# Primosomal replication protein N and a nanobody: reading the interface residue by residue

The target is primosomal replication protein N from Pseudomonadota; the sequence shown may be one domain of it.

Target sequence: MSRRTLGTNLLVIDGEVVQIETLRYTPAGIPLLSFVLRHLSEQVEAGMQRRVECDVNAMVMGPLAEKSQSIKVGEFVKASGFLAKRSLKSTQLVMHINTLDAI

The binder is a nanobody, and both chains are numbered sequentially from their first residue.

Starting nanobody: QVQLQESGGGLVQAGGSLRLSCAVSGSNLYISRMDWYRQAPGKQRELVASLTISRITNYADSVKGRFTITRDNAKNTVYLQMNSLKPEDTAVYYCHAKIRNFGPFGELYDYWGQGTQVTVSS

All structures and outcomes here are computed by a prediction model, and none has been tested by experiment.

## CDR3 at positions 102 and 108

The first design carries the substitution F102N. In the starting nanobody, the first reference, F102 lies in CDR3 and packs against L40, S41 and E42 of the target. The design is predicted to bind far worse, and the model finds no reliable placement for N102. Asparagine is smaller and polar, so it probably cannot replace the nonpolar surface that phenylalanine lays against the target's L40. The reference stays as it was.

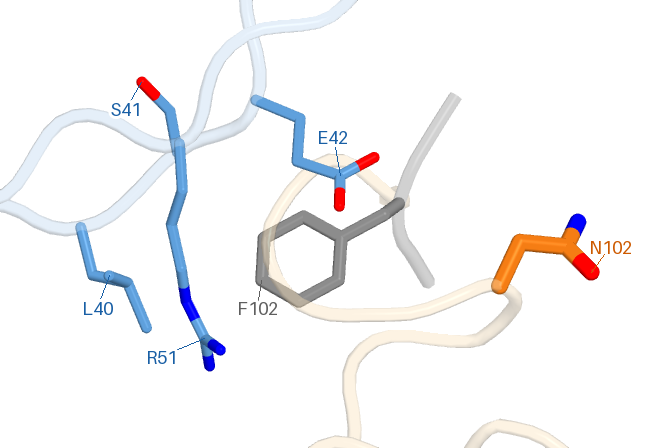
F102N, with the old side chain in gray, the new one in orange and target residues L40, S41, E42 and R51 in blue; the variant is laid onto the earlier design's pose. Each close-up shows one of several predicted models, with close polar atoms joined by dashes; the text follows the consensus of the predictions, so the two can differ.

Next comes L108I, also in CDR3. L108 packs on the target's F76 and I103. The substitution is expected to make almost no difference, and the reference is kept. I108 makes only marginal contact with the same two residues. Leucine and isoleucine are equally greasy and equal in size, which may be why the exchange is tolerated.

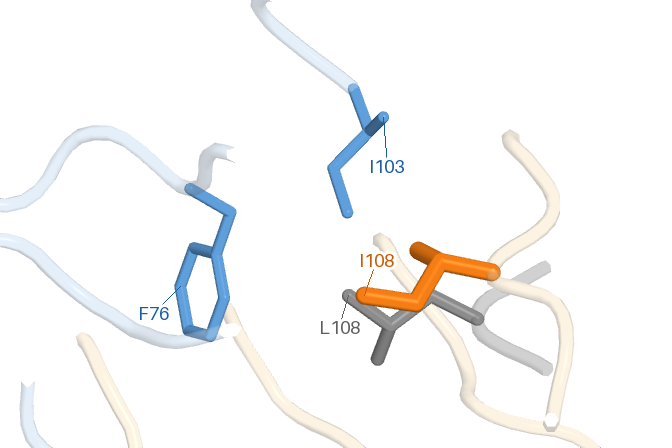
L108I beside target residues F76 and I103.

The third design puts a lysine at position 102, F102K, where the reference's phenylalanine covers the target's L40, S41 and E42. It is predicted to bind far worse, again without a dependable pose, and is not carried forward. Lysine could attract the acidic E42, but it gives up aromatic surface against L40, and here that loss seems to weigh more.

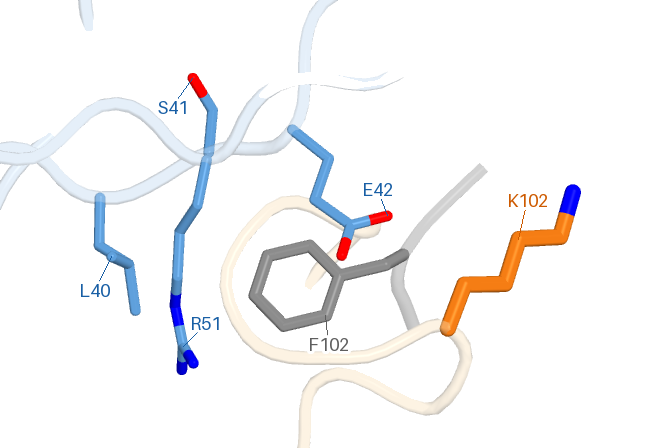
F102K near target residues L40, S41, E42 and R51, with the variant laid onto the earlier design's pose.

## The CDR1 and CDR2 face, and the CDR3 loop

R33H changes a CDR1 residue whose long side chain packs on the target's F76. This substitution is expected to hurt badly: H33 has no trustworthy position in the model, and the reference remains. Histidine is shorter than arginine, so it may not cover F76 in the same way.

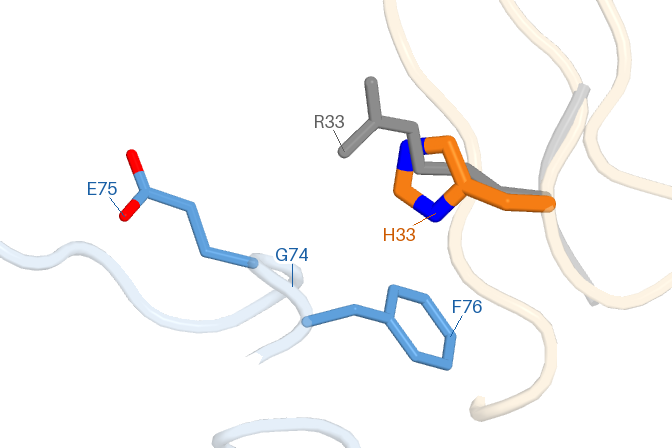
R33H near target residues G74, E75 and F76, with the variant laid onto the earlier design's pose.

Two substitutions come together in the next design, S54D in CDR2 and K98Y in CDR3. S54 hydrogen-bonds to the target's E16 and R38, while K98 hydrogen-bonds to the backbone of the target's I103. The pair is predicted to bind far worse, with neither new residue confidently placed, so the reference is unchanged. An aspartate next to the acidic E16 would be expected to meet repulsion, but this design alone cannot divide the blame between the two changes.

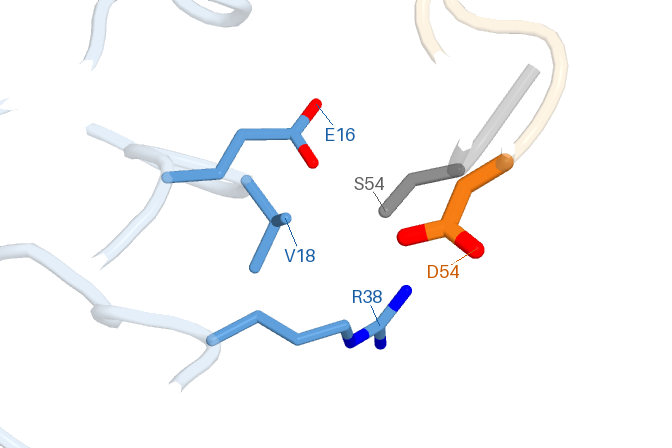
S54D near target residues E16, V18 and R38, with the variant laid onto the earlier design's pose.

G103R alters a CDR3 glycine that has no steady contact with the target. The predicted binding is essentially unchanged, and the reference stands. R103 finds no lasting partner either, which agrees with the flat result.

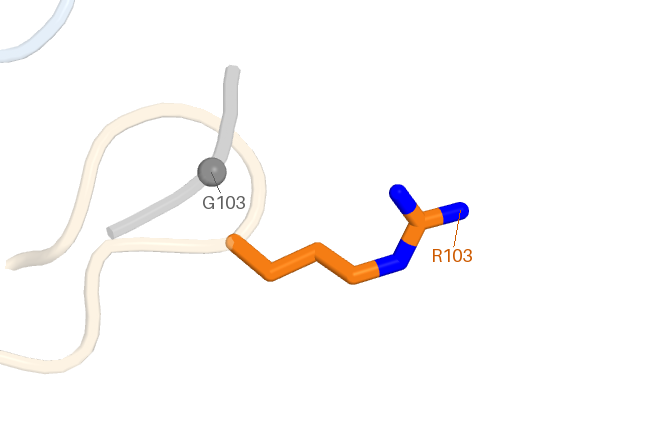
G103R in CDR3; no target residue is close enough to be drawn.

I53R replaces a CDR2 isoleucine that only grazes the target's E16. The design is predicted to bind far worse, has no settled pose and is set aside. The contacts do not explain this: arginine's positive charge should, if anything, suit E16.

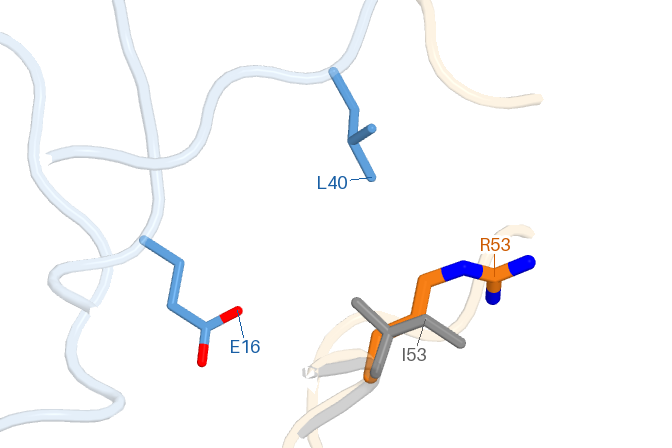
I53R near target residues E16 and L40.

## CDR1 position 32 and the CDR3 loop

Another pair follows: S32L in CDR1 and F105N in CDR3. S32 packs on the target's F76, whereas F105 has no steady target contact. Together they are predicted to bind better, and this design becomes the reference. L32 still packs on F76, N105 still touches nothing consistently, and L108 loses its packing on F76. Leucine offers F76 more nonpolar surface than serine does, a plausible source of the gain, but the two changes are never tested apart.

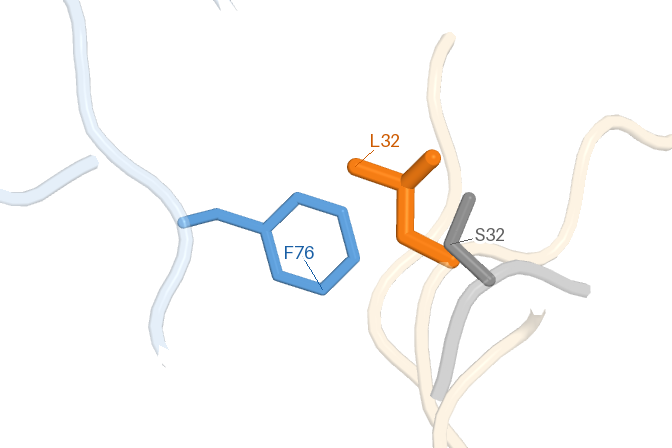
S32L beside target residue F76.

F102K is now made on the reference carrying L32 and N105. In this setting F102 packs only on the target's E42, no longer on L40 or S41. The substitution is predicted to bind far better and is carried forward. K102 packs on E42, Y30 gains both packing and a hydrogen bond with E42, and K98 packs on F76. A positive charge suits an acidic neighbor, and with no L40 contact to give up, lysine may cost less here than it did on the starting nanobody.

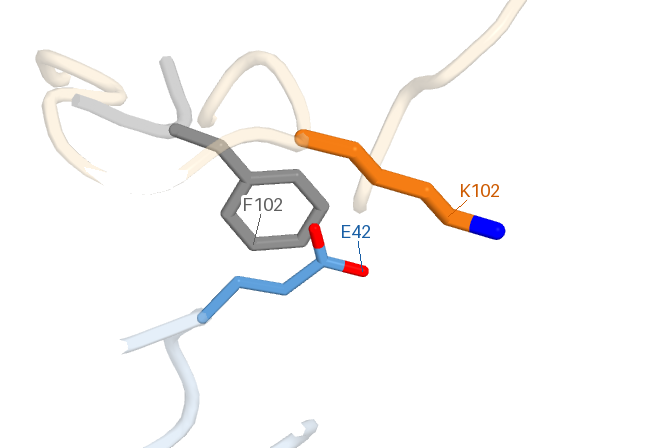
F102K beside target residue E42, with the old binder laid onto the new pose.

## Around the target's E42

Y30F removes one hydroxyl group from a CDR1 tyrosine. In the reference, Y30 packs on the target's L40, S41, E42 and R51 and hydrogen-bonds to E42. The design is expected to bind far worse, so Y30 is retained. F30 keeps its packing on L40, S41 and R51 but loses both contacts with E42. Other contacts shift too: S54 loses its hydrogen bond to R38, G103 its backbone hydrogen bond to E42, and P104 its packing on V44, while I53 gains L40 and K98 gains I103. Phenylalanine cannot make the side-chain hydrogen bond, which probably accounts for part of the drop.

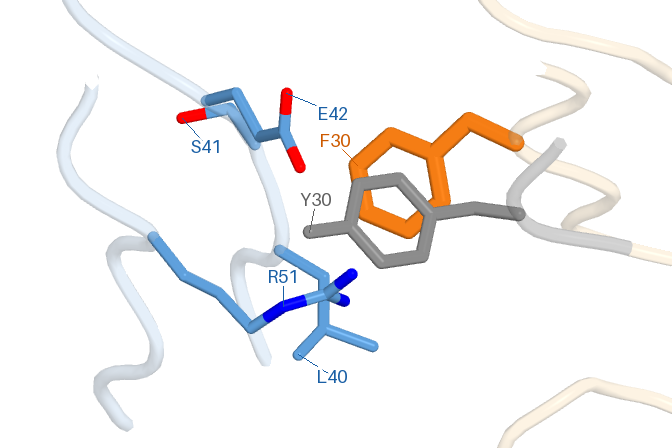
Y30F near target residues L40, S41, E42 and R51.

G103R is made next on the reference with L32, K102 and N105. Here the backbone of G103 hydrogen-bonds to the target's E42. The substitution is predicted to bind better, and the design becomes the new reference. R103 itself has only slight contact with E42. Around it, the backbone of K102 gains a hydrogen bond to Q49 and N105 forms a backbone-to-backbone hydrogen bond with E42, while K102 no longer packs on E42. Added positive charge near E42 may help, though the rearranged backbone contacts could matter as much.

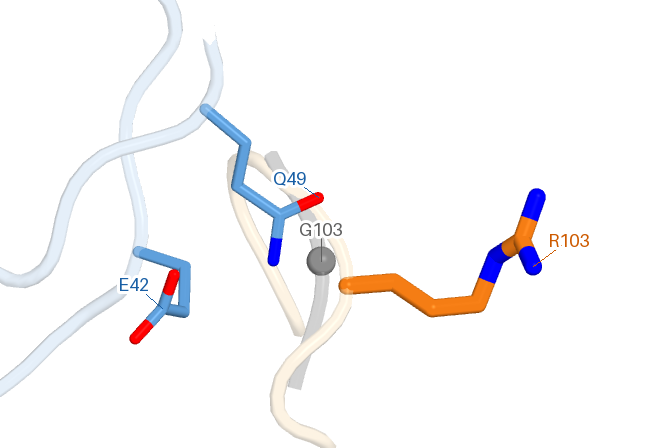
G103R near target residues E42 and Q49.

## CDR2 beside E16, and the CDR3 tip

T52K changes a CDR2 threonine that packs on the target's E16 and G74 and hydrogen-bonds to E16. It is predicted to bind far worse, and the reference keeps T52. K52 packs on E16, G74 and F76, but its hydrogen bond to E16 is gone, as are those from S54 to R38 and from N58 to the backbone of V73. Lysine has the right charge for E16, so its greater bulk is the likelier problem.

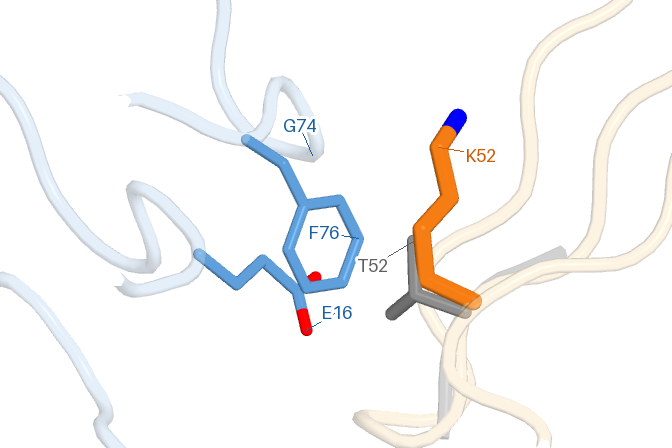
T52K near target residues E16, G74 and F76.

N101R concerns a CDR3 residue with no steady target contact. The model expects no real change in binding, and N101 stays in the reference. R101 also lacks a steady contact, so there is little at the interface for the substitution to alter.

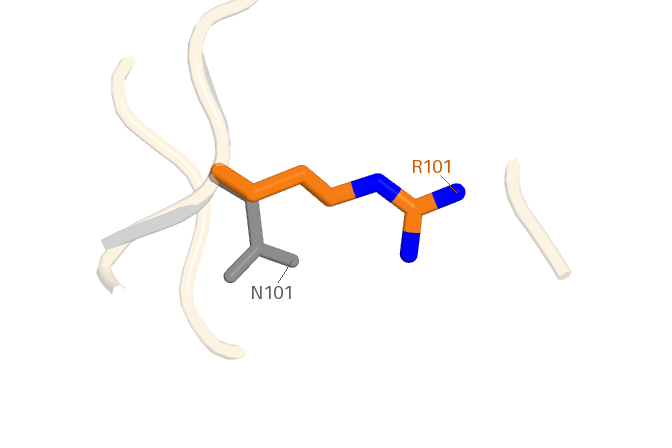
N101R in CDR3; no target residue is close enough to be drawn.

K102R exchanges one positively charged side chain for another. In the current reference, the backbone of K102 hydrogen-bonds to the target's Q49. Predicted binding is about level, and K102 is kept. The backbone of R102 makes the same bond, and the charge is preserved, which fits the neutral outcome.

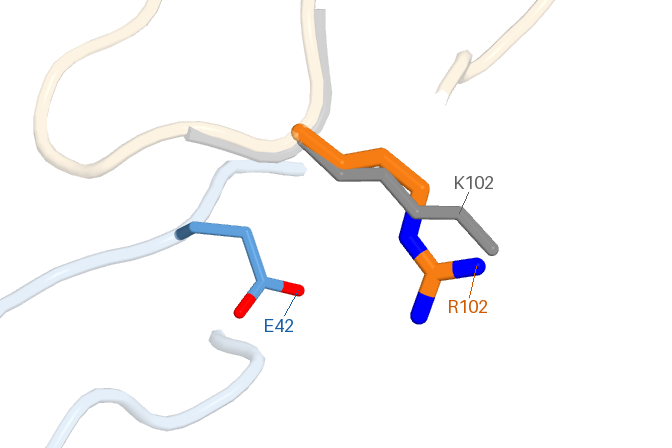
K102R beside target residue E42.

S54R acts on the CDR2 serine that hydrogen-bonds to the target's E16 and R38. This design is predicted to bind worse, and S54 remains. R54 packs on both residues without keeping either hydrogen bond, and its positive charge sits close to that of R38. Repulsion between the two arginines probably outweighs any attraction to E16.

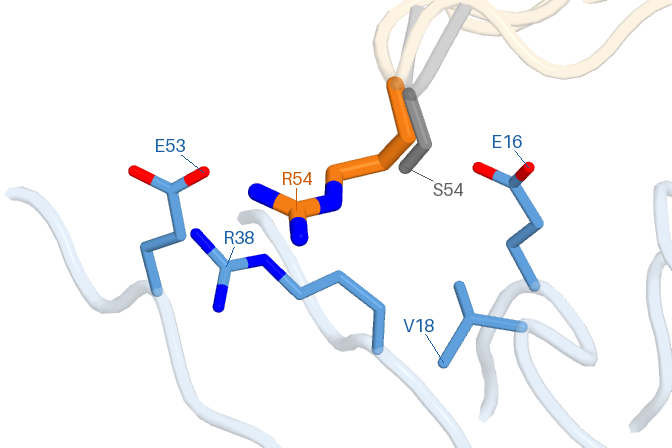
S54R near target residues E16, V18, R38 and E53.

## K98 and Y30 at the two sides

K98Y now stands alone, without a change at position 54. K98 packs on the target's F76 and hydrogen-bonds to the backbone of I103. The substitution is expected to hurt, though less than the earlier pair did, and the reference keeps its lysine. Y98 retains the hydrogen bond and packs on I103, but contact with F76 disappears. That loss may explain the result, although tyrosine's aromatic ring could in principle have suited F76.

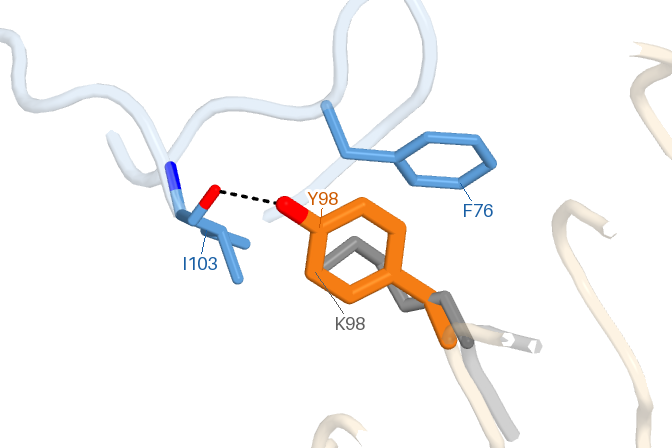
K98Y near target residues F76 and I103.

The last design repeats Y30F, this time with R103 present. Y30 packs on the target's L40, S41 and E42 and hydrogen-bonds to E42. The change is predicted to bind worse, a smaller penalty than before, and is not adopted. F30 packs on L40, S41, E42 and R51, yet the hydrogen bond is missing. With packing intact, the lost hydroxyl is the most likely reason.

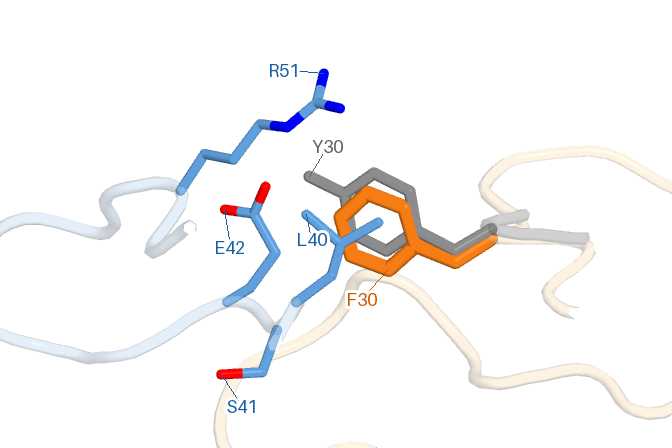
Y30F near target residues L40, S41, E42 and R51.

## The finished interface

The overall best is the design that added G103R, with S32L, F102K and F105N already in place. It is predicted to bind far better than the starting nanobody.

Final nanobody: QVQLQESGGGLVQAGGSLRLSCAVSGSNLYILRMDWYRQAPGKQRELVASLTISRITNYADSVKGRFTITRDNAKNTVYLQMNSLKPEDTAVYYCHAKIRNKRPNGELYDYWGQGTQVTVSS

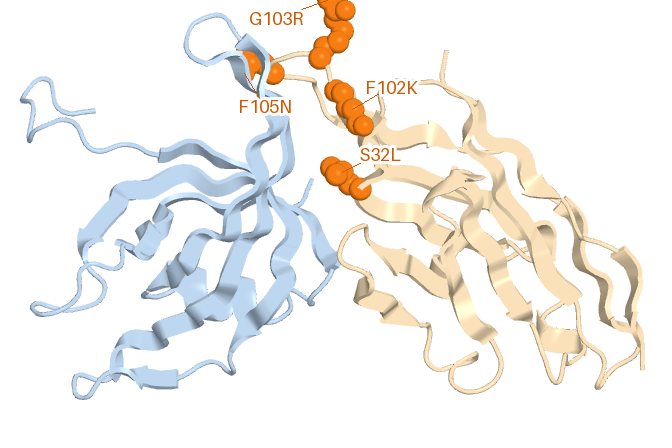
The whole final complex, with the target in pale blue, the binder in pale orange and the side chains that differ from the start as orange spheres.

## What this target wants from a binder

The predictions favor a tyrosine at position 30: its ring covers the target's L40 and S41, and its hydroxyl serves E42. Phenylalanine loses ground both times it is tried.

Near F76, they favor side chains with reach or nonpolar surface. R33 and K98 both pack there, and replacing either is expected to hurt. L32 looks suitable, but its benefit was only seen together with F105N.

Beside E16 and R38, small polar residues fare best. T52 and S54 hydrogen-bond there, and the bulkier, charged K52 and R54 are both predicted to be worse. Aspartate at 54 remains doubtful, since it was tried only alongside K98Y. Arginine at 53 is also best avoided, for reasons the contacts do not show.

Around E42, positive charge in CDR3 is favored, but only in the right setting. Lysine at 102 fails on the starting nanobody and helps once L32 and N105 are present, after which arginine does equally well. Arginine at 103 is neutral at first and helpful later. A substitution that fails on one background can therefore merit another look after its neighbors change.

Elsewhere, R100 pairs with the acidic D14, I56 packs on V18 and V73, and N58 hydrogen-bonds to the backbone of V73. None of these three was varied, so keeping them is a cautious choice rather than a tested one. Positions 101 and 108 tolerate the single changes tried and appear less demanding.